# Editing an antibody Fv against an LprI family protein

The target is a lysozyme inhibitor LprI family protein from Xanthomonadaceae.

Target sequence: MEANNRDAAVLRPDYQACIAASGGVTPVMQDCIEAEAEFQAGRLASVYAKLLALLSAGNRAALESEQSAWMREKDAACAWNADEEGQGQRLEGNECALQMTASRADTLEKRLQSP

Starting Fv, with heavy (HC) and light (LC) chains each numbered sequentially: VH: EVQLQQSGPELEKPGASVKISCMASGYTFTDYNMNWVKQSNGKSLEWIGNIYARSGDTRYNQKFKDKATLTVDKSSSTAYMQLKSLTSEDSAVYYCARAPAWSYFLSPFDYWGQGTSVTVSS VL: DIVMTQSPATLSVTPGDRVSLSCRASQSVINLLHWYQQKSHESPRLLIKYATVSGIPSRFSGSGSGSDFTLSINSVEPEDVGVYYCQNTLFTPSTFGSGTKLEIK

The predicted pose of the binder on its target:
Amino acid sequence: MEANNRDAAVLRPDYQACIAASGGVTPVMQDCIEAEAEFQAGRLASVYAKLLALLSAGNRAALESEQSAWMREKDAACAWNADEEGQGQRLEGNECALQMTASRADTLEKRLQSP
Amino acid sequence: EVQLQQSGPELEKPGASVKISCMASGYTFTDYNMNWVKQSNGKSLEWIGNIYARSGDTRYNQKFKDKATLTVDKSSSTAYMQLKSLTSEDSAVYYCARAPAWSYFLSPFDYWGQGTSVTVSS
Amino acid sequence: DIVMTQSPATLSVTPGDRVSLSCRASQSVINLLHWYQQKSHESPRLLIKYATVSGIPSRFSGSGSGSDFTLSINSVEPEDVGVYYCQNTLFTPSTFGSGTKLEIK
Repeated sequence: MEANNRDAAVLRPDYQACIAASGGVTPVMQDCIEAEAEFQAGRLASVYAKLLALLSAGNRAALESEQSAWMREKDAACAWNADEEGQGQRLEGNECALQMTASRADTLEKRLQSP
Repeated sequence: EVQLQQSGPELEKPGASVKISCMASGYTFTDYNMNWVKQSNGKSLEWIGNIYARSGDTRYNQKFKDKATLTVDKSSSTAYMQLKSLTSEDSAVYYCARAPAWSYFLSPFDYWGQGTSVTVSS
Repeated sequence: DIVMTQSPATLSVTPGDRVSLSCRASQSVINLLHWYQQKSHESPRLLIKYATVSGIPSRFSGSGSGSDFTLSINSVEPEDVGVYYCQNTLFTPSTFGSGTKLEIK
């Protein structure tokens, strides 16, 4: 049975292929994460800007406040300690940030479709 | 109200270093990137780099990575830029400018400091 | 680096005129294009963010996406004298155009 890959709509197939080709080598995996993070951040910025263009001044301020709060949550949830933790924890933190960014973009896209 | 107050004009000799401050008030300092911009001859604007006030993480324009060092002091809500090994080509007005720090890409610079003139002469 | 090309370099107008300032990116910046106004002896001020999102005053508006962008002023006032810059924030390093100087005849 071939699975319906709806979760791949959050991250691109190119990312999954990049991770698979890395052979588990941490620096190569971090490069894969960075490339996908750049794409997902651009996607988030685009949908955020579209929402701001549609909103009234009061609702723009609310969205801006939400985005600041989201950034604080992402920073807290994805934290790692460079002085006490190794490359595995750095990898996990960067993957966490990638996943939260893609998830936020999905959330804002849904709001754009149902304003 | 949001304010970015920069340190005063600098007159320096070639080879010296200068440290410009940008004191922020009226907002949550740790929610924003502080960007630095060079304006040459009153026209050309060049992005130097930024620093995320919460983490201290920096990004630099490659052109300036060996020239500028960005730091923050969270307790005083102050960002700093140090320029080293000054030459006459570093003579310019330098701005700090804040932007929300929620994405990998830069956000627009919604508030700017008043600028700091740096003059390098022999 | 992305080159931001602004035209015209100088625009001389009469108060009340409707004017348009052009900014072209050397490759698509999607909508991560912003406009700033810099009056003489002042720092830049954000006018338009994300190509089309404007604040005050309402006579300024932005349009375009991808690589071709326009800042419009529907009725120029004497206080609008200054230099207008576009900025891309999609690519690192972020880059600015060389500016359009708006002046009153």

Every structure and binding outcome here comes from computation, not measurement.

## LC N31Y and LC V53L

The predicted consequence of LC N31Y with LC V53L is a large loss of binding. In the starting design, LC N31 grazes target S46, A49 and K50, while LC V53 rests against target L52, A53 and R60. Both replacements are bulkier and may crowd this surface, but the variant cannot be placed reliably, and neither edit can be blamed alone. Both are dropped.

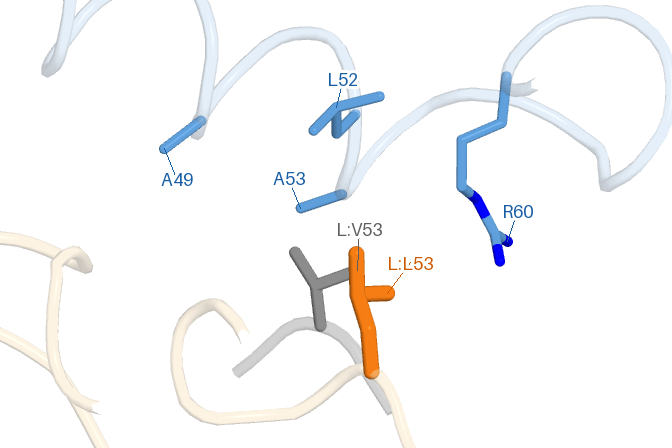
LC V53L beside target A49, L52, A53 and R60, with the old side chain gray, the new one orange and target residues blue. Only one of the repeated predictions is pictured each time, with dashes for its possible hydrogen bonds; the text counts only contacts that most of the models share.

## HC Y104G and LC I30L

With HC Y104G and LC I30L, the binder is predicted to bind far less tightly. HC Y104, in CDR-H3, hydrogen-bonds to target E34 and lies against E38 and A41, whereas LC I30 only brushes target S46. Glycine removes the side chain and loosens the backbone, a plausible cost, although the new arrangement is uncertain and the LC edit may contribute. Neither is kept.

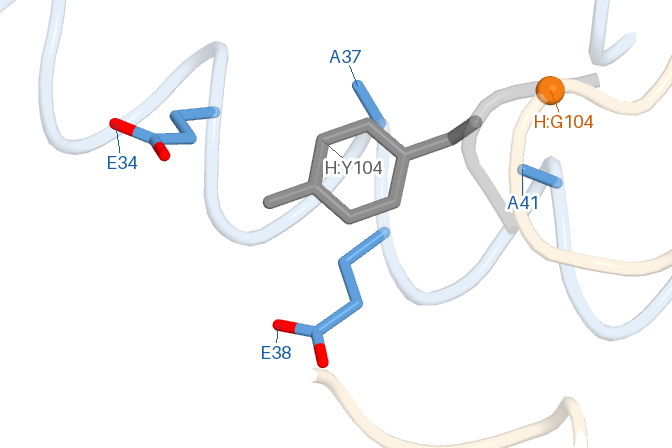
HC Y104G, overlaid on the earlier pose, with target E34, A37, E38 and A41.

## HC D31H and HC F105V

In the presence of HC D31H and HC F105V, predicted binding is greatly diminished. HC D31, in CDR-H1, forms a salt bridge with target R72, and HC F105 covers target E38, A41 and G42. Histidine lacks the negative charge, and valine probably cannot cover the shallow patch that alanine and glycine leave on a helix. No dependable structure separates these effects, and both edits are discarded.

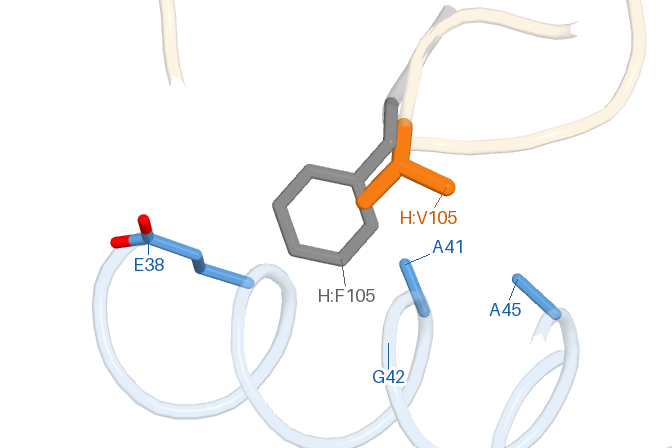
HC F105V, overlaid on the earlier pose, with target E38, A41, G42 and A45.

## HC F105E and LC V53T

What HC F105E and LC V53T produce is weaker predicted binding. Glutamate would bring a negative charge near target E38, where the ring sat. Threonine keeps valine's shape but would put a hydroxyl beside nonpolar target L52 and A53. Either mismatch could matter, though the variant's contacts are unresolved. The starting design stays.

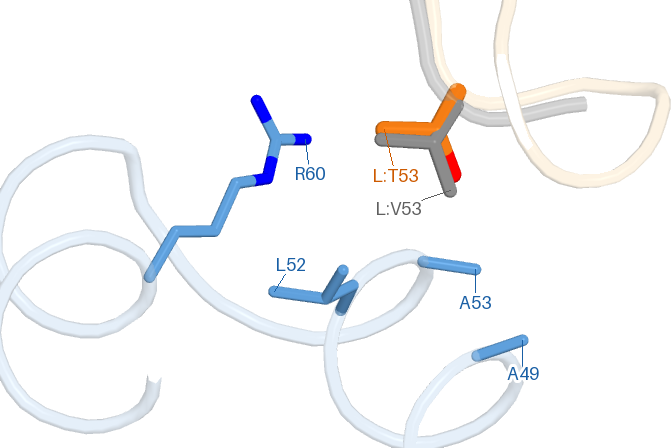
LC V53T with target A49, L52, A53 and R60.

## HC Y104H

In predicted binding, the HC Y104H variant falls far short of the best design so far. This single edit shows that the position matters on its own. The new geometry is uncertain, but histidine's shorter reach may not allow it both to hydrogen-bond to target E34 and to cover E38 and A41. Tyrosine is retained.

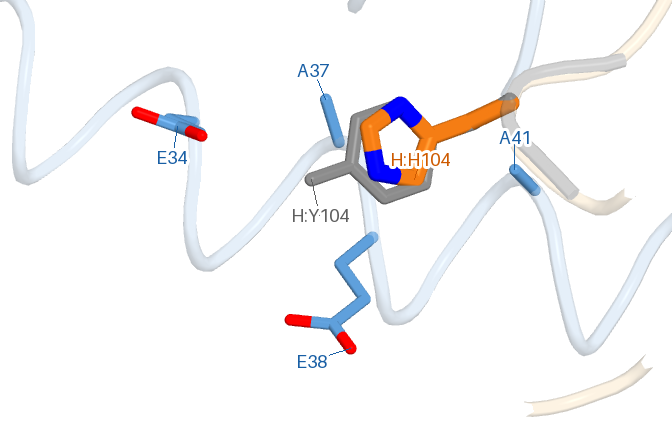
HC Y104H, overlaid on the earlier pose, with target E34, A37, E38 and A41.

## LC N31W

For LC N31W, the computed effect on complex formation is a loss. The asparagine, in CDR-L1, makes only glancing contact with target S46, A49 and K50, but light contact need not mean spare room. Tryptophan may be too large here, as tyrosine may have been, although no reliable model shows a clash. The edit is dropped.

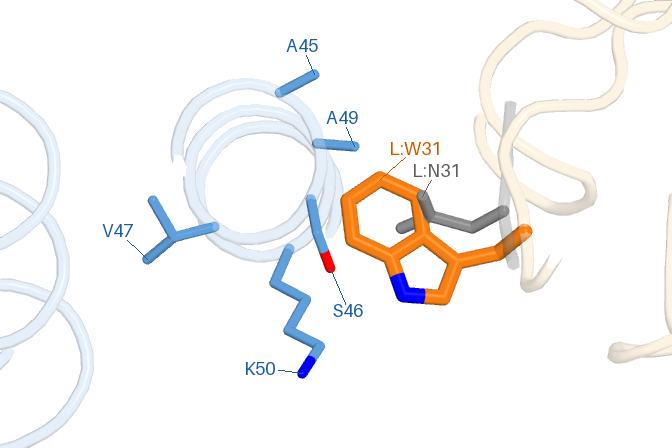
LC N31W, overlaid on the earlier pose, with target A45, S46, V47, A49 and K50.

## HC Y52P

With HC Y52P, the binder is expected to hold the target less tightly. This CDR-H2 tyrosine leans on target M71 and D75 and hydrogen-bonds to the latter. Proline has neither the aromatic face nor the hydroxyl, and may also bend the loop. The variant's placement is unclear, and tyrosine stays.

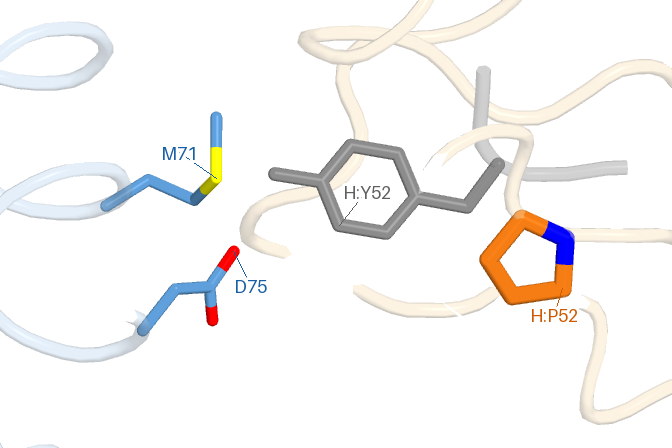
HC Y52P with target M71 and D75.

## HC W102Y and HC F105S

When HC W102Y and HC F105S are present, modelled binding is sharply reduced. HC W102 nestles among target L44, A45, Y48, Q67, W70 and M71, while HC F105 covers target E38, A41 and G42. Both edits shrink the nonpolar surface of CDR-H3, which may explain the loss, but the pair yields no trustworthy structure and cannot show that either original residue is indispensable. Neither edit is kept.

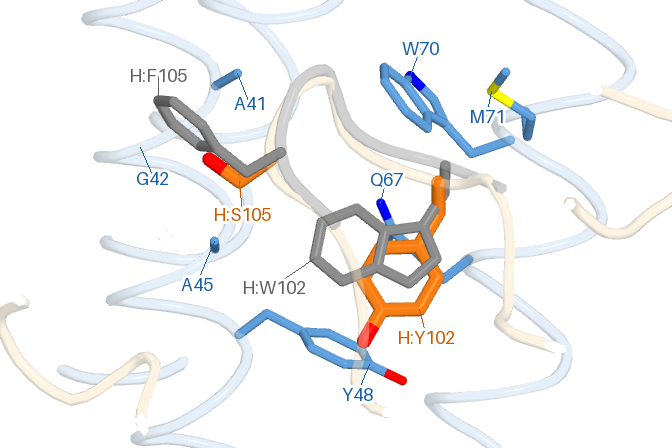
HC W102Y and HC F105S, overlaid on the earlier pose, with target A41, G42, A45, Y48, Q67, W70 and M71.

## HC A99S and LC L90R

Together, HC A99S and LC L90R produce tighter predicted binding. Neither position, in CDR-H3 and CDR-L3 respectively, touches the target consistently before or after, so direct contacts do not explain the gain. Altered loop shape or longer-range attraction between arginine and the target's acidic residues might contribute. Both edits are carried forward in the best design so far.

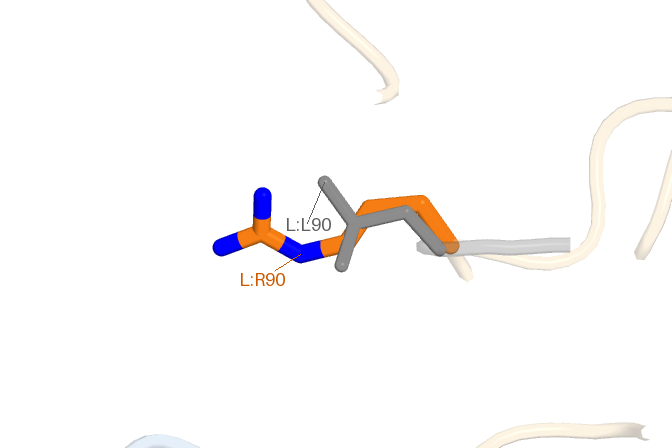
LC L90R, with no target residue close enough to draw.

## LC I30V and LC S54T

The variant with LC I30V and LC S54T is predicted to underperform the best design so far. LC V30 skims target S46 just as isoleucine did. In CDR-L2, the backbone hydrogen bond between LC S54 and target R60 gives way to faint contact. That loss may outweigh a new hydrogen bond from LC N31 to the backbone of target S46, though neither edit is tested alone. Both are dropped.

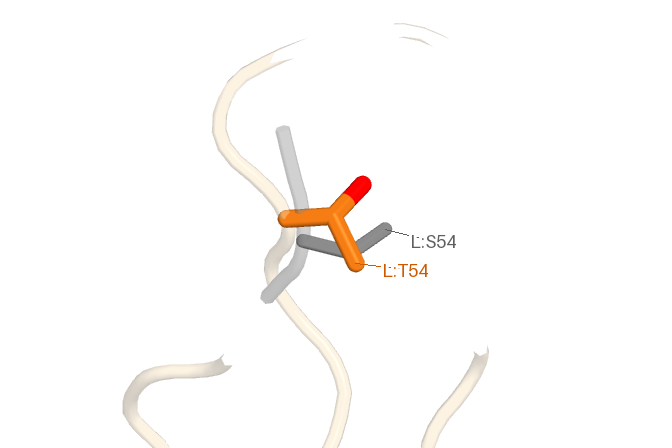
LC S54T, with no target residue near enough to show.

## HC D31P and LC N31G

The computed result of HC D31P with LC N31G is a large loss of binding. HC D31 presses against target R72 and pairs with its charge, a pairing proline cannot make. LC N31 lightly touches target S46 and A49, and glycine could make its loop more flexible. Without a dependable model, both explanations remain possible, and neither edit is kept.

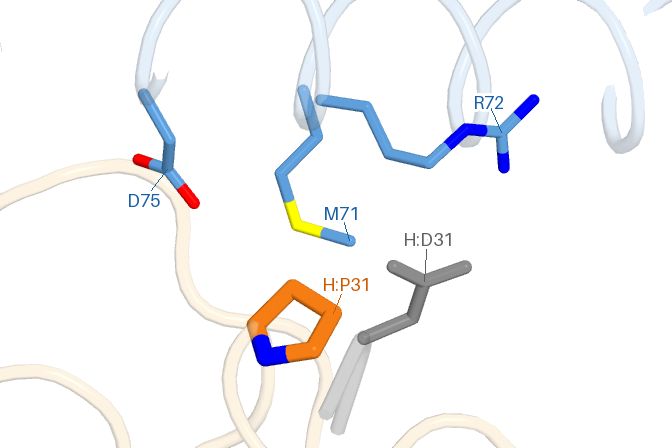
HC D31P with target M71, R72 and D75.

## HC D31W and HC A101V

With HC D31W and HC A101V, the modelled binder grips far less tightly. Tryptophan cannot keep the salt bridge to target R72, and valine adds bulk where HC A101 just reaches target M71. The new contacts are unknown, and both edits are discarded. Every replacement of HC D31 accompanies a large loss, suggesting that its charge matters, but each comes with another edit.

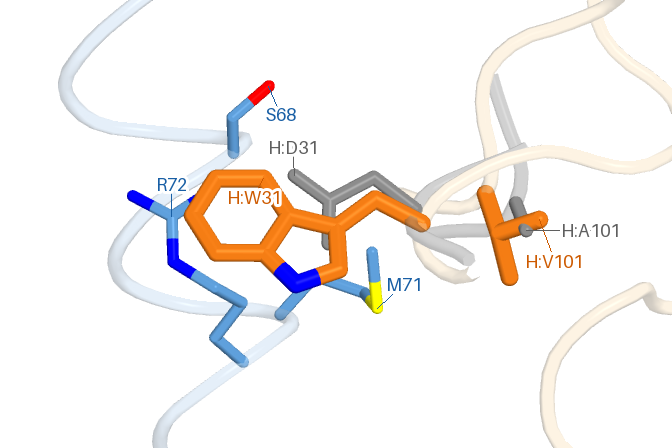
HC D31W and HC A101V, overlaid on the earlier pose, with target S68, M71 and R72.

## HC Y104V

In the presence of HC Y104V, predicted binding is much diminished. In the best design so far, HC Y104 lies over target A37 and A41 without a steady hydrogen bond to E34. The variant has no reliable placement, but the losses with glycine, histidine and valine suggest that the large ring itself is valuable. Tyrosine stays.

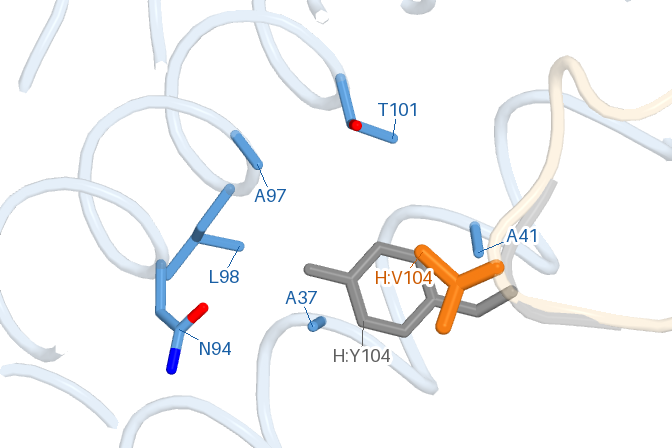
HC Y104V with target A37, A41, N94, A97, L98 and T101.

## HC W102T and HC S103W

What HC W102T and HC S103W produce is tighter predicted binding. HC T102 gives up tryptophan's broad contacts, keeping only a light touch on target M71. Meanwhile, where serine merely grazed target A41, HC W103 settles against target A37, K74, A97, L98 and T101. HC A101 now also presses on target M71, and HC Y104 meets target E34 and regains its hydrogen bond.

Moving the large ring one position along seems to suit the whole loop, although the credit belongs to the pair. Both edits are carried forward.

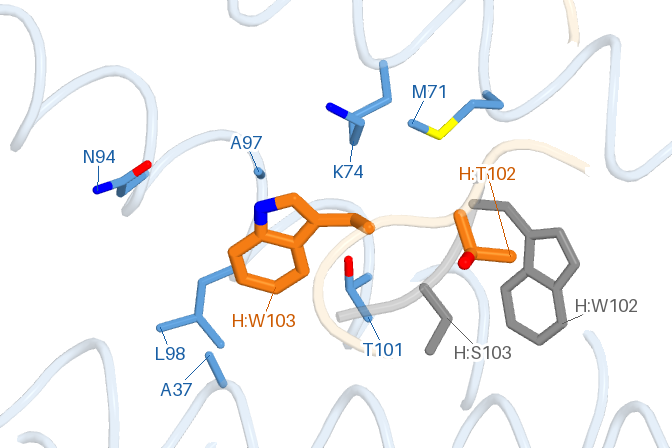
HC S103W and HC W102T with target A37, M71, K74, N94, A97, L98 and T101.

## HC W103Y

The HC W103Y variant's predicted binding trails far behind the best design so far. Its structure is uncertain, but tyrosine's smaller, more polar ring probably fills the site around target A37, A97 and L98 less well. Being aromatic is apparently not enough here, and tryptophan is retained.

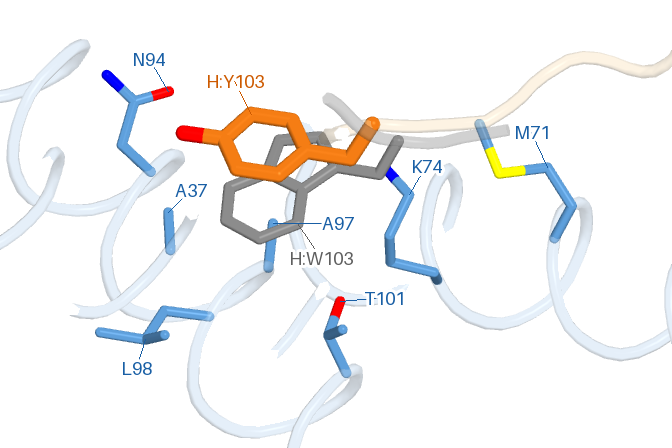
HC W103Y, overlaid on the earlier pose, with target A37, M71, K74, N94, A97, L98 and T101.

## LC S54D

For LC S54D, the predicted consequence for complex formation is a gain. Aspartate preserves the backbone hydrogen bond with target R60, which the threonine variant lost, and adds a salt bridge to the same arginine. Neighbouring LC V53 also gains contact with target A49. Adding a complementary charge while keeping the existing bond likely explains the benefit, and the edit is kept.

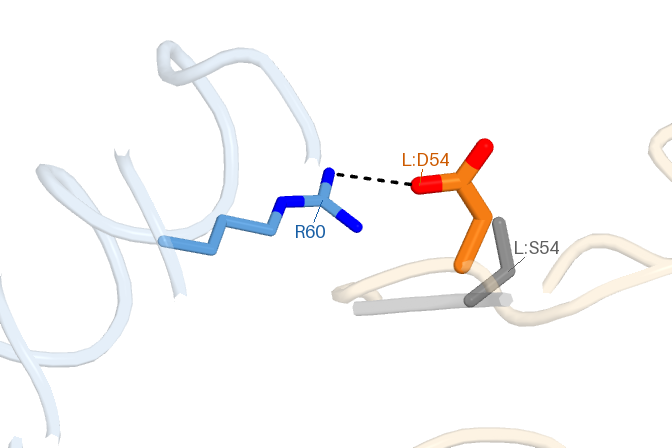
LC S54D with target R60.

## HC R54S

With HC R54S, the binder is predicted to bind far less tightly. This CDR-H2 arginine sits against target R72, a like charge, but also lies against target D75 and forms a salt bridge with it. Serine makes no lasting contact, and HC Y52 loses its packing against target M71 and D75 too. Those interactions seem to outweigh any repulsion, so arginine stays.

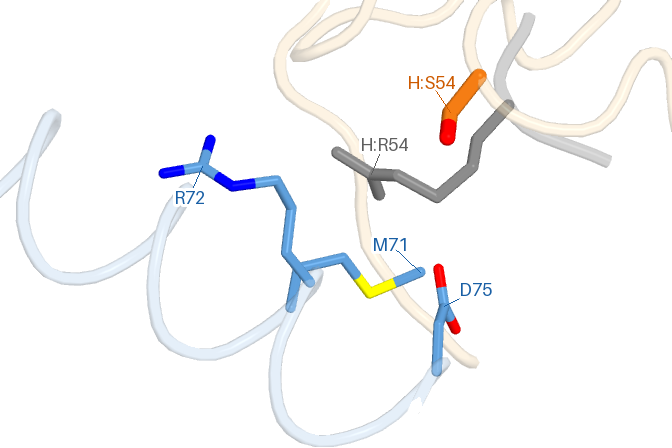
HC R54S with target M71, R72 and D75.

## The final design

The best design overall carries HC A99S, HC W102T, HC S103W, LC S54D and LC L90R, and its predicted binding is far better than the starting design's. In its confidently modelled interface, LC R90 forms a salt bridge with target E38, a contact not evident when that edit first enters.

Final sequence: VH: EVQLQQSGPELEKPGASVKISCMASGYTFTDYNMNWVKQSNGKSLEWIGNIYARSGDTRYNQKFKDKATLTVDKSSSTAYMQLKSLTSEDSAVYYCARSPATWYFLSPFDYWGQGTSVTVSS VL: DIVMTQSPATLSVTPGDRVSLSCRASQSVINLLHWYQQKSHESPRLLIKYATVDGIPSRFSGSGSGSDFTLSINSVEPEDVGVYYCQNTRFTPSTFGSGTKLEIK

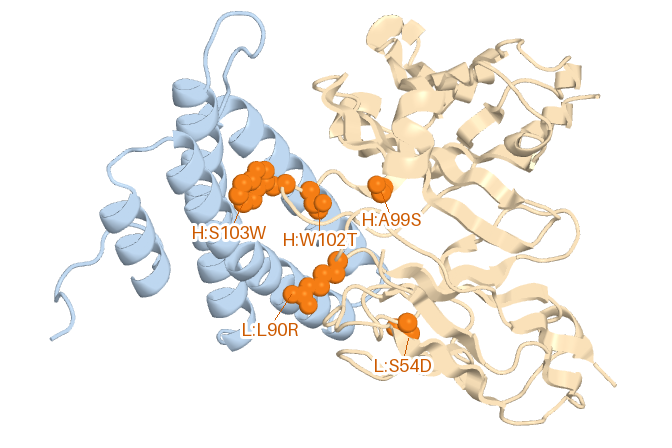
The whole final complex, with the target pale blue, the binder pale orange and side chains that differ from the start as orange spheres.

## What this target wants from a binder

The predictions favor large aromatic side chains against the target's alanine-rich helical surfaces. HC W103, alongside a small HC T102, covers target A37, A97 and L98; HC Y104 reaches from target E34 to A41; and HC F105 lies over target A41 and G42. HC Y52 adds packing at target M71 and D75, while LC Y50 and the compact, nonpolar LC V53 cover target A49 and L52.

Around these, the models favor complementary charges: HC D31 with target R72, HC R54 with target D75, LC D54 with target R60, LC R90 with target E38, and the unedited framework residue LC K49 with target E64. Only the HC R54 and LC D54 pairings are supported by single edits.

The predictions argue against shrinking HC W103 or HC Y104, putting proline at HC 52, placing tryptophan at LC 31, or giving up HC R54 because a like charge is nearby. Paired edits also suggest, less firmly, keeping the acid at HC 31 and the ring at HC 105.